A helical surface rich in leucine and valine poses a particular chemical problem. Its side chains offer few partners for hydrogen bonds or salt bridges, so a binder has to recognize it largely by shape. The site considered here was such a surface, on a LapB rubredoxin metal binding domain-containing protein from Candidatus Tectomicrobia, and the binder was a nanobody of 119 residues.

Target sequence: MADENLTSPSPLRCPTCGAADQTGDTCRRCRSDLRLLQRLEADRAAELRVLARALVAGQWPEALLAAQYIHTLRQDDMSFRILGVCQLLSGQIETASATYQQHRTEIPPLS

Starting nanobody: QVQLVESGGGLVQAGGSLRLSCAASGSIRNIISMGWYRQAPGKQRELVAAITFLGLLVYADSVKGRFTISRDNAKNTVYLQMNSLKPGDTAVYYCNLRLYRGRRPSDYWGQGTQVTVSS

Co-folded model of the target and the binder:
């Protein structure tokens, strides 16, 4: 129970056909192999745990490296927010401002 | 100005449970993390459990599966449910709030609450 809530598991979307809510190794709709996608999401979840430990320990360079890697694995609202905060904590004010601006152009507001 | 008030410590037999509370008051913005550390006599203060601003949880290996941290954001309060307590859990437990103002992180600490686990 304790550390299983780092992030809610997000259902995977098949990158080939777009079918949502994938949980297995193969897309239920088009039968594409999903194993690479699953590995990348597992790596991302593991790196979120690294990030959390670094933030709590006050290890800002390590937190920034983790945030950058998480962002590389998949860009979403959370990864932009994490990256911006870690850039600020590392004293990179202009870089954080650029991250915020990119976030708004790449993750549009709810219409 | 930030103040942290811990409560819930005490004496308990091994195998028992305690629930710690920490209420934060004052100018609280830009929280990085909030959580619990402990220090036994002659030892360094160590992390027990913390919650980050994204809701990510961190536990020390020695307490995983026995302790649960939770947060009430409306009250700026964090709780530590401690089950299956062992004599090795005996320590002063300190609440920690880490936040940032501008570019500088600041740590705030409570005065500590004693937890004593008898065998």
């Amino acid at each position: 129970m304790a550390d299983e809530n780092l992030t809610s598991p997000s259902p995977l979307r098949c990158p080939t056909c777009g079918a949502a809510d994938q949980t297995g190794d193969t897309c239920r709709r088009c039968r594409s192999d999903l194993r690479l996608l699953q590995r990348l999401e597992a790596d991302r979840a593991a790196e979120l745990r690294v990030l959390a430990r670094a933030l709590v320990a006050g290890q800002w360079p390590e937190a920034l490296l983790a945030a950058q890697y998480i962002h590389t694995l998949r860009q979403d609202d959370m990864s932009f927010r994490i990256l911006g905060v870690c850039q600020l904590l590392s004293g990179q004010i202009e870089t954080a401002s650029a991250t915020y601006q990119q976030h708004r152009t790449e993750i549009p507001p709810l219409s | 100005q930030v103040q942290l008030v811990e409560s819930g410590g005490g004496l308990v037999q091994a195998g028992g449970s305690l629930r710690l509370s920490c209420a934060a008051s004052g100018s609280i913005r830009n929280i990085i993390s909030m959580g619990w550390y402990r220090q036994a006599p002659g030892k360094q203060r160590e992390l027990v459990a913390a919650i980050t601003f994204l809701g990510l949880l961190v536990y020390a290996d020695s307490v995983k599966g026995r302790f649960t941290i939770s947060r009430d954001n409306a009250k700026n309060t964090v709780y530590l449910q401690m089950n299956s307590l062992k004599p090795g859990d005996t320590a002063v437990y300190y609440c920690n709030l880490r936040l940032y103002r501008g570019r500088r992180p600041s740590d705030y600490w409570g005065q500590g609450t004693q937890v004593t686990v008898s065998s």

All structures and changes in binding came from a computational model that judged predicted interfaces, and none was measured. Residues are numbered sequentially along each chain, not by an antibody scheme. Mutations always belong to the nanobody, and the residues they touch belong to the target. Each mutant was built from the best design so far and compared with it.

The first mutant, F53I+L54K, changed neighboring residues in the binding loop CDR2. Phe53 had rested on the target's Leu55 and Val85, and Leu54 on its Met78 and Ile82. The predicted effect was strongly negative, and the starting design was kept. The model could not place the mutant with confidence. Shrinking one nonpolar side chain while charging the next probably suited this oily patch poorly.

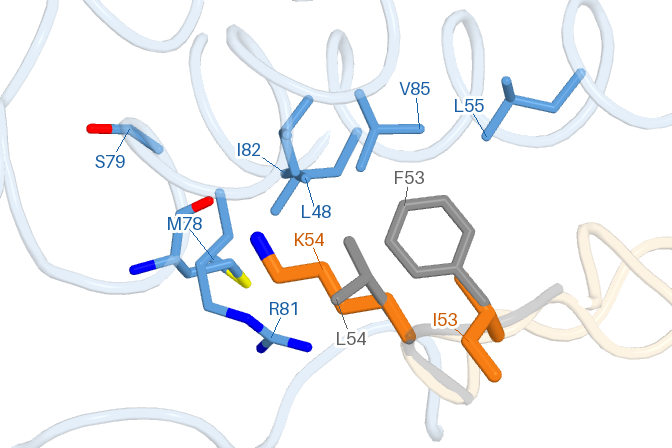
F53I+L54K laid onto the earlier pose near the target's Leu55, Met78, Ile82 and Val85, with old side chains gray, new ones orange and target residues blue. In every panel, a dashed line is a polar contact in that particular model; a bond that most other predictions lack is treated as absent in the text.

A50V+F53Y enlarged Ala50, which touched the target's Val56, and added a hydroxyl to the ring lying on Leu55 and Val85. By the model, this mutant was far less likely to bind, and it was discarded. Again no reliable complex emerged. Crowding at position 50 or the cost of burying a hydroxyl could have been responsible.

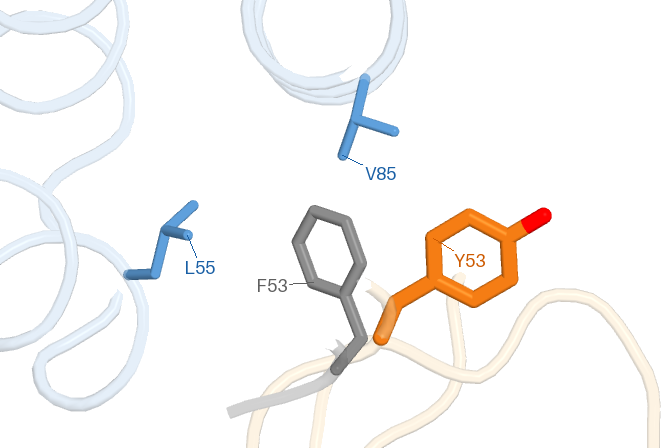
F53Y beside the target's Leu55 and Val85.

S33V+R98K involved the other two loops. Ser33 in CDR1 only grazed the target's Val56, while Arg98 in CDR3 hydrogen-bonded to the backbone of Leu55 and Val56 and leaned on Trp60. The predicted effect was positive, and the mutant became the best design so far. Val33 lay against both Leu55 and Val56, and Lys98 kept only the bond to Val56. The nanobody's Ile32 lost touch with Leu55. Better nonpolar coverage by valine may have outweighed these losses, although neither mutation was tested alone.

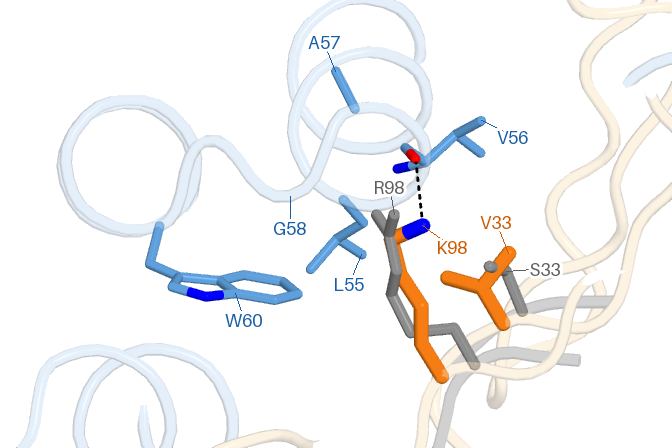
S33V+R98K with the target's Leu55, Val56 and Trp60.

In L54F+L57E, the leucine at position 54 had been touching the target's Leu6 and Ile82, and Leu57 had brushed the amino terminus. The model rated this mutant more likely to bind, so both mutations were carried forward. Phe54 retained the leucine's partners and added Leu48, Leu51, Ala52, Leu55 and Met78, while Glu57 formed a hydrogen bond to the backbone of Ala2. The ring appeared to fill a hollow between helices more completely, though the new bond may also have helped.

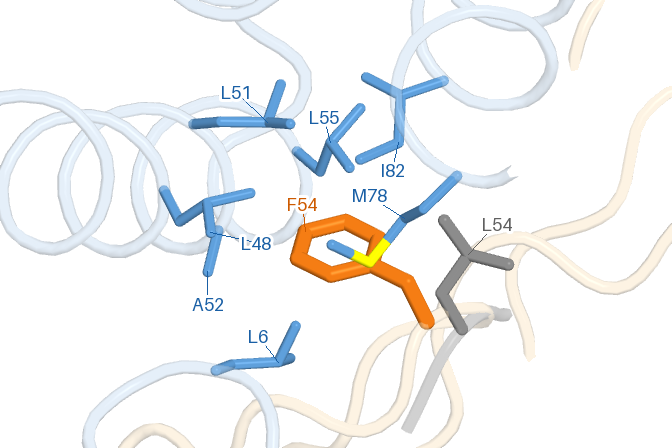
L54F among the target's Leu48, Leu51, Ala52, Leu55, Met78 and Ile82.

F53H+K98T replaced a ring that now sat on the target's Ile82 and Val85, and a lysine now only loosely associated with Leu55, Val56, Gly58 and Trp60. The predicted effect was negative, and the mutant was dropped. His53 made only glancing contact with Leu55 and Val85, and Thr98 with Trp60. Histidine was probably too polar for this patch, and threonine may have lacked the lysine's reach.

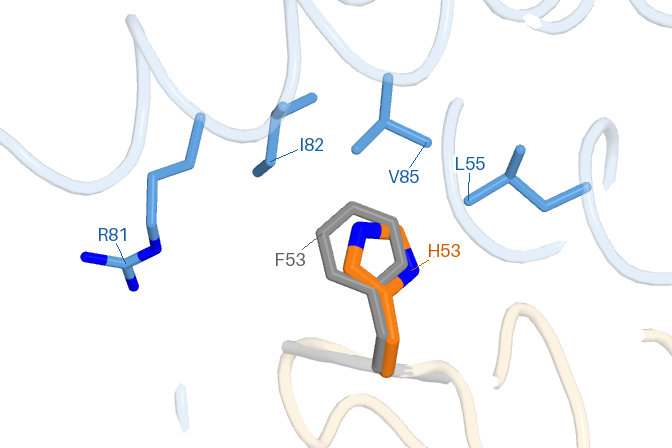
F53H near the target's Leu55, Ile82 and Val85.

A50L+F53Y altered the alanine facing the target's Val56 and the phenylalanine on Ile82 and Val85. Binding became less likely, by the model, and neither mutation was kept. The nanobody adopted a different pose, in which Leu50 merely skimmed Leu55 and Tyr53 held only Val85. The move suggested that the original arrangement lacked room for one or both larger side chains.

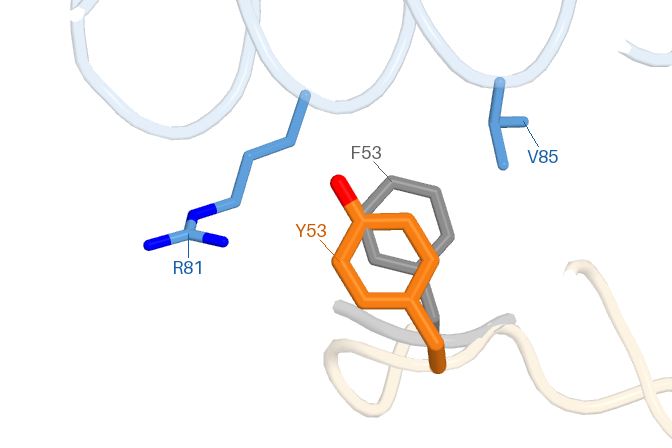
F53Y near the target's Arg81 and Val85, with the old binder laid onto the new pose.

K98P+Y100E changed CDR3 at the lysine near the target's Val56 and at Tyr100, which covered Leu88 and Leu89. A large negative effect was predicted, leaving the best design so far unchanged. The pose shifted, neither new residue kept a lasting contact, and the nanobody's Pro105 came away from Trp60 and Leu89. Proline may have distorted the loop, and a carboxylate is a poor partner for leucines.

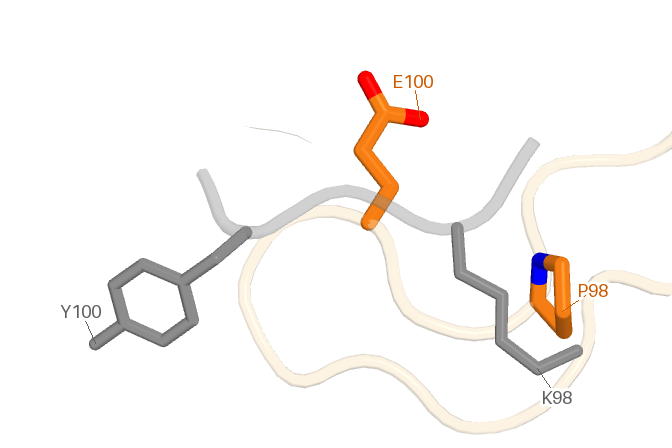
K98P+Y100E with the old binder laid onto the new pose and no target residue close enough to draw.

V33T+Y100F added a hydroxyl at Val33, against the target's Leu55 and Val56, and removed one from Tyr100, against Leu88 and Leu89. The predicted effect was neutral, and the mutant was not adopted. Both new residues kept the same partners. The nanobody's Ile32 regained Leu55, and Lys98 bonded to the Val56 backbone. Unless opposing effects canceled, shape seemed to matter more than a hydroxyl at these positions.

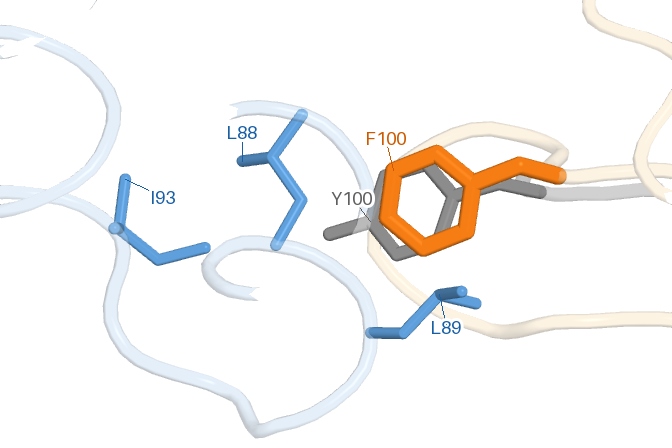
Y100F beside the target's Leu88, Leu89 and Ile93.

T52V+F54Y+E57P+G102D made four changes. Thr52 touched the target's Ala52, Phe54 occupied the hollow, Glu57 bonded to Ala2, and Gly102 had no stable partner. This combination was more likely to bind, by the model, and it became the best design so far. Val52 reached Leu55 as well as Ala52, and the nanobody's Phe53 regained Leu55. Tyr54 lay among Leu48, Leu51, Ala52 and Ile82 and hydrogen-bonded to the backbone of Leu48 and Ala52. Pro57 and Asp102 made no persistent contact. Backbone bonds and wider nonpolar contact plausibly explained the gain, but no single mutation could be credited.

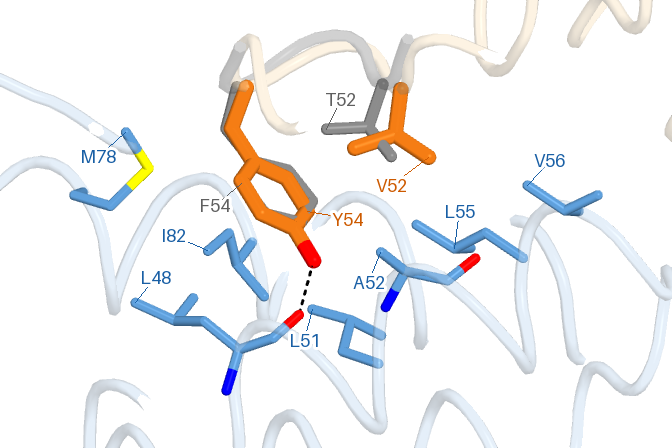
T52V+F54Y with the target's Leu48, Leu51, Ala52, Leu55 and Ile82.

Y54F+G55Y removed the hydroxyl from the tyrosine bonded to the target's Leu48 and Ala52, and put a ring at Gly55, which had no regular contact. The predicted effect was sharply negative, and the mutant was rejected. Phe54 lost its hold altogether, Tyr55 met Leu6, and new backbone bonds to Arg53 and Val56 did not compensate. Phenylalanine had fitted at position 54 earlier, so suspicion fell on replacing the glycine, which can adopt turn conformations that other residues resist.

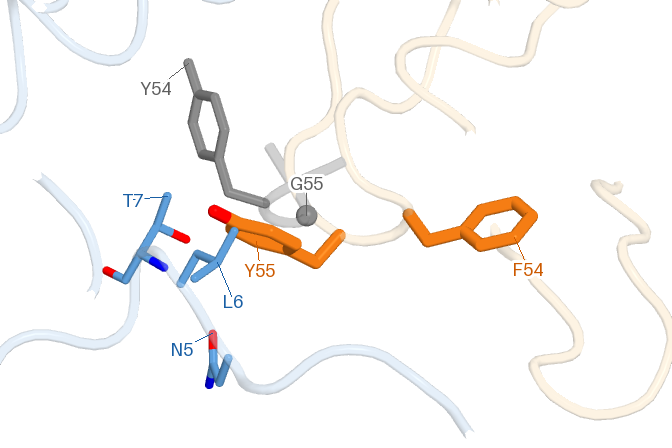
Y54F+G55Y near the target's Asn5, Leu6 and Thr7, with the old binder laid onto the new pose.

L56A+Y59R+R103Y+P105A sampled the rim. Leu56 lay on the target's Arg49 and Ala52, Tyr59 had no fixed partner, Arg103 touched Ile93, and Pro105 touched Trp60. The modelled likelihood of binding was essentially unchanged, so the best design so far stood. Ala56 just reached Ala52, Arg59 stayed free, and Tyr103 and Ala105 inherited the old contacts. The nanobody's Lys64 also no longer sat near the like-charged Arg53. These positions appeared tolerant, although small gains and losses might have balanced.

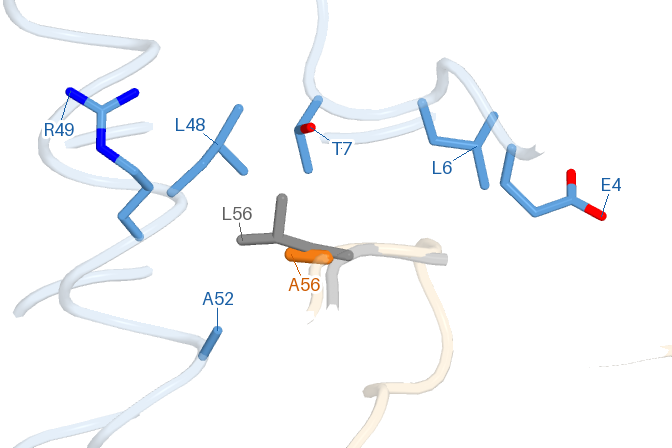
L56A near the target's Leu48, Arg49 and Ala52.

F53Y+Y54F+G55Y+Y100W changed the phenylalanine on the target's Leu55, Ile82 and Val85, the tyrosine in the hollow, the contact-free glycine, and the tyrosine on Leu88 and Leu89. The model predicted a negative effect, and the mutant was set aside. Tyr53 kept only Val85, Phe54 made nonpolar contacts without the backbone bonds, and Tyr55 grazed the amino terminus. Trp100 retained both leucines, though the nanobody's Arg103 left Ile93. The contacts pointed mainly to CDR2 as the source of the loss.

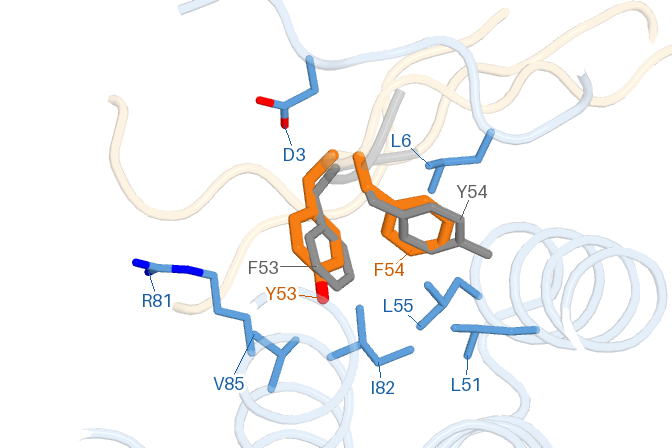
F53Y+Y54F near the target's Leu51, Leu55, Ile82 and Val85.

P57A+R103T replaced a proline with no lasting contact and the arginine beside the target's Ile93. No appreciable effect was predicted, and the mutations were not retained. Ala57 touched Asp3 and Thr103 still met Ile93. Elsewhere in the nanobody, Leu56 gained Leu48 while Val58 lost Val56. Neither the proline ring nor the positive charge seemed essential.

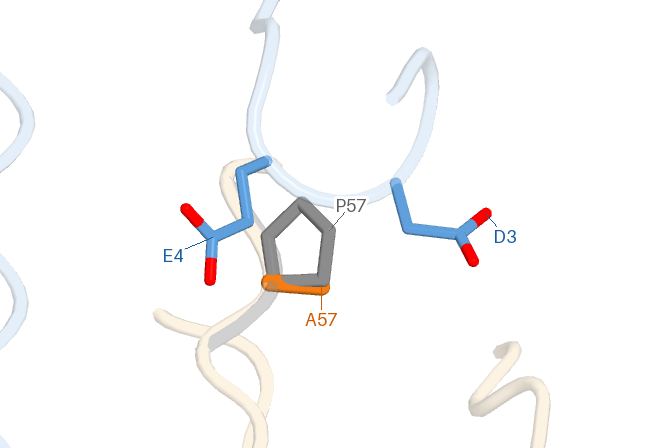
P57A next to the target's Asp3 and Glu4.

F53V+Y100N exchanged two aromatic residues, one spanning the target's Leu55, Ile82 and Val85 and the other Leu88 and Leu89. The mutant was much less likely to bind, by the model, and went no further. Val53 reached only Ile82 and Asn100 only Leu89. The nanobody's Ala50 also lost Val56, and Tyr54 lost its nonpolar contact with Ala52. The smaller side chains probably could not bridge several nonpolar residues as the rings had.

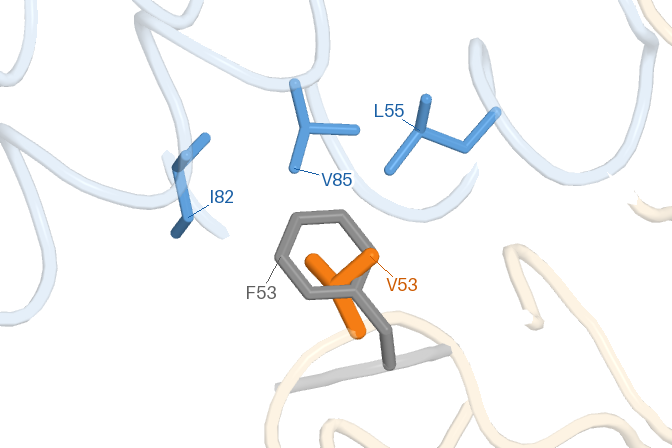
F53V with the target's Leu55, Ile82 and Val85.

G55M+Y59R changed two CDR2 residues that had no consistent contact with the target. The predicted effect was large and negative, so the mutant was abandoned. Met55 reached Met78 and Arg59 brushed Met1, but the nanobody's Tyr54 lost Leu48, including the backbone bond, and Ala50 lost Val56. Since Y59R had been tolerated in another combination, the likelier cause was the loss of a glycine that helped position Tyr54.

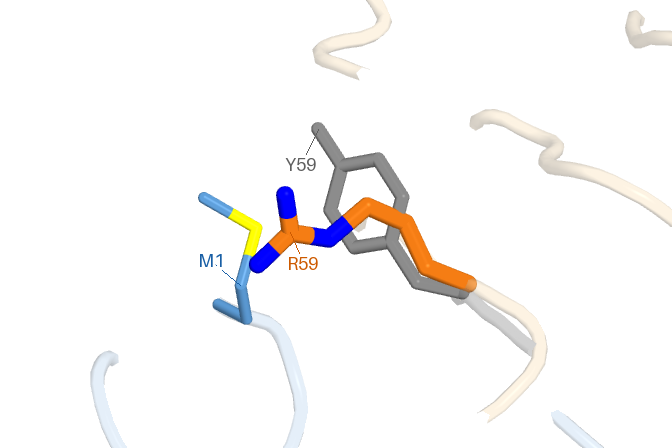
Y59R near the target's Met1.

A50I+L56F added bulk at the alanine against the target's Val56 and the leucine against Arg49 and Ala52. By the model, binding became far less likely, and the best design so far was retained. No trustworthy pose was obtained, so contacts could not explain the result. Still, valine, leucine and isoleucine at position 50 had now all accompanied predicted losses, consistent with a tight space.

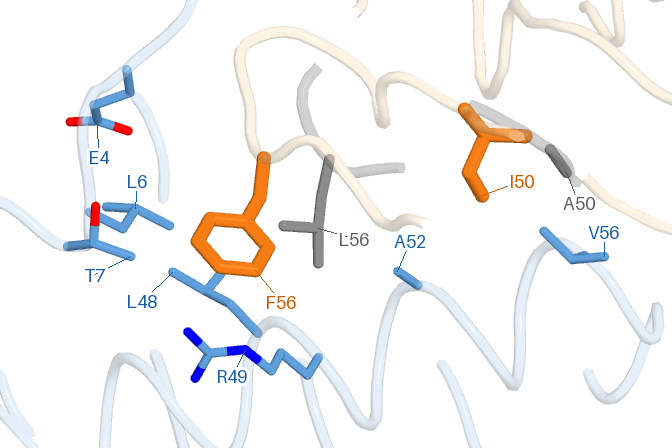
A50I+L56F near the target's Leu48, Arg49, Ala52 and Val56.

F53V+P57I replaced the ring on the target's Leu55, Ile82 and Val85, along with the contact-free proline. Its predicted effect was negative, and it was not carried forward. Val53 only skimmed Leu55, and Ile57 hovered by the amino terminus. The nanobody's Tyr54 left Leu48 and Leu51 for Arg81 and Val85, suggesting that it had slid toward the space vacated by Phe53.

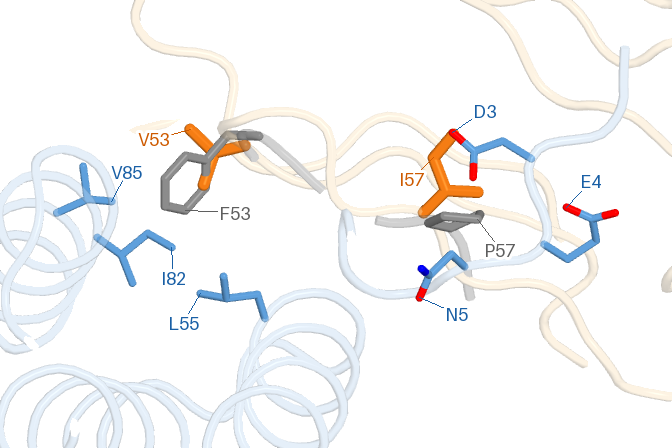
F53V+P57I near the target's Asp3, Asn5, Leu55, Ile82 and Val85.

The best design overall therefore differed from the start by S33V+T52V+L54Y+L57P+R98K+G102D. By the model, it was far more likely to bind than the starting nanobody, and its interface was predicted with confidence.

Final nanobody: QVQLVESGGGLVQAGGSLRLSCAASGSIRNIIVMGWYRQAPGKQRELVAAIVFYGLPVYADSVKGRFTISRDNAKNTVYLQMNSLKPGDTAVYYCNLKLYRDRRPSDYWGQGTQVTVSS

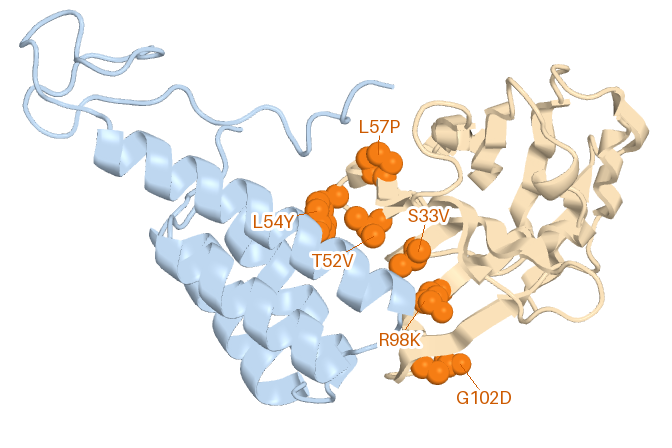
The final complex, with the target pale blue, the nanobody pale orange and side chains that differ from the start as orange spheres.

Because mutations always came in groups, the preferences at single positions remained inferences. The predictions favored an interface built around CDR2, with phenylalanine at nanobody position 53 spanning the target's Leu55, Ile82 and Val85. Beside it they favored an aromatic residue at 54, especially a tyrosine able to bond to the backbone of Leu48 and Ala52. Compact, branched side chains at 33 and 52 suited the surface formed by Ala52, Leu55 and Val56. In CDR3, the model favored an aromatic ring at 100 over Leu88 and Leu89, and a lysine at 98 long enough to reach Val56. Positions 57, 59, 103 and 105 appeared more forgiving. The changes to avoid, by these predictions, were enlarging Ala50, replacing Gly55, substituting anything smaller or more polar for Phe53, putting threonine or proline at 98, and introducing charged or small polar side chains at 54 or 100.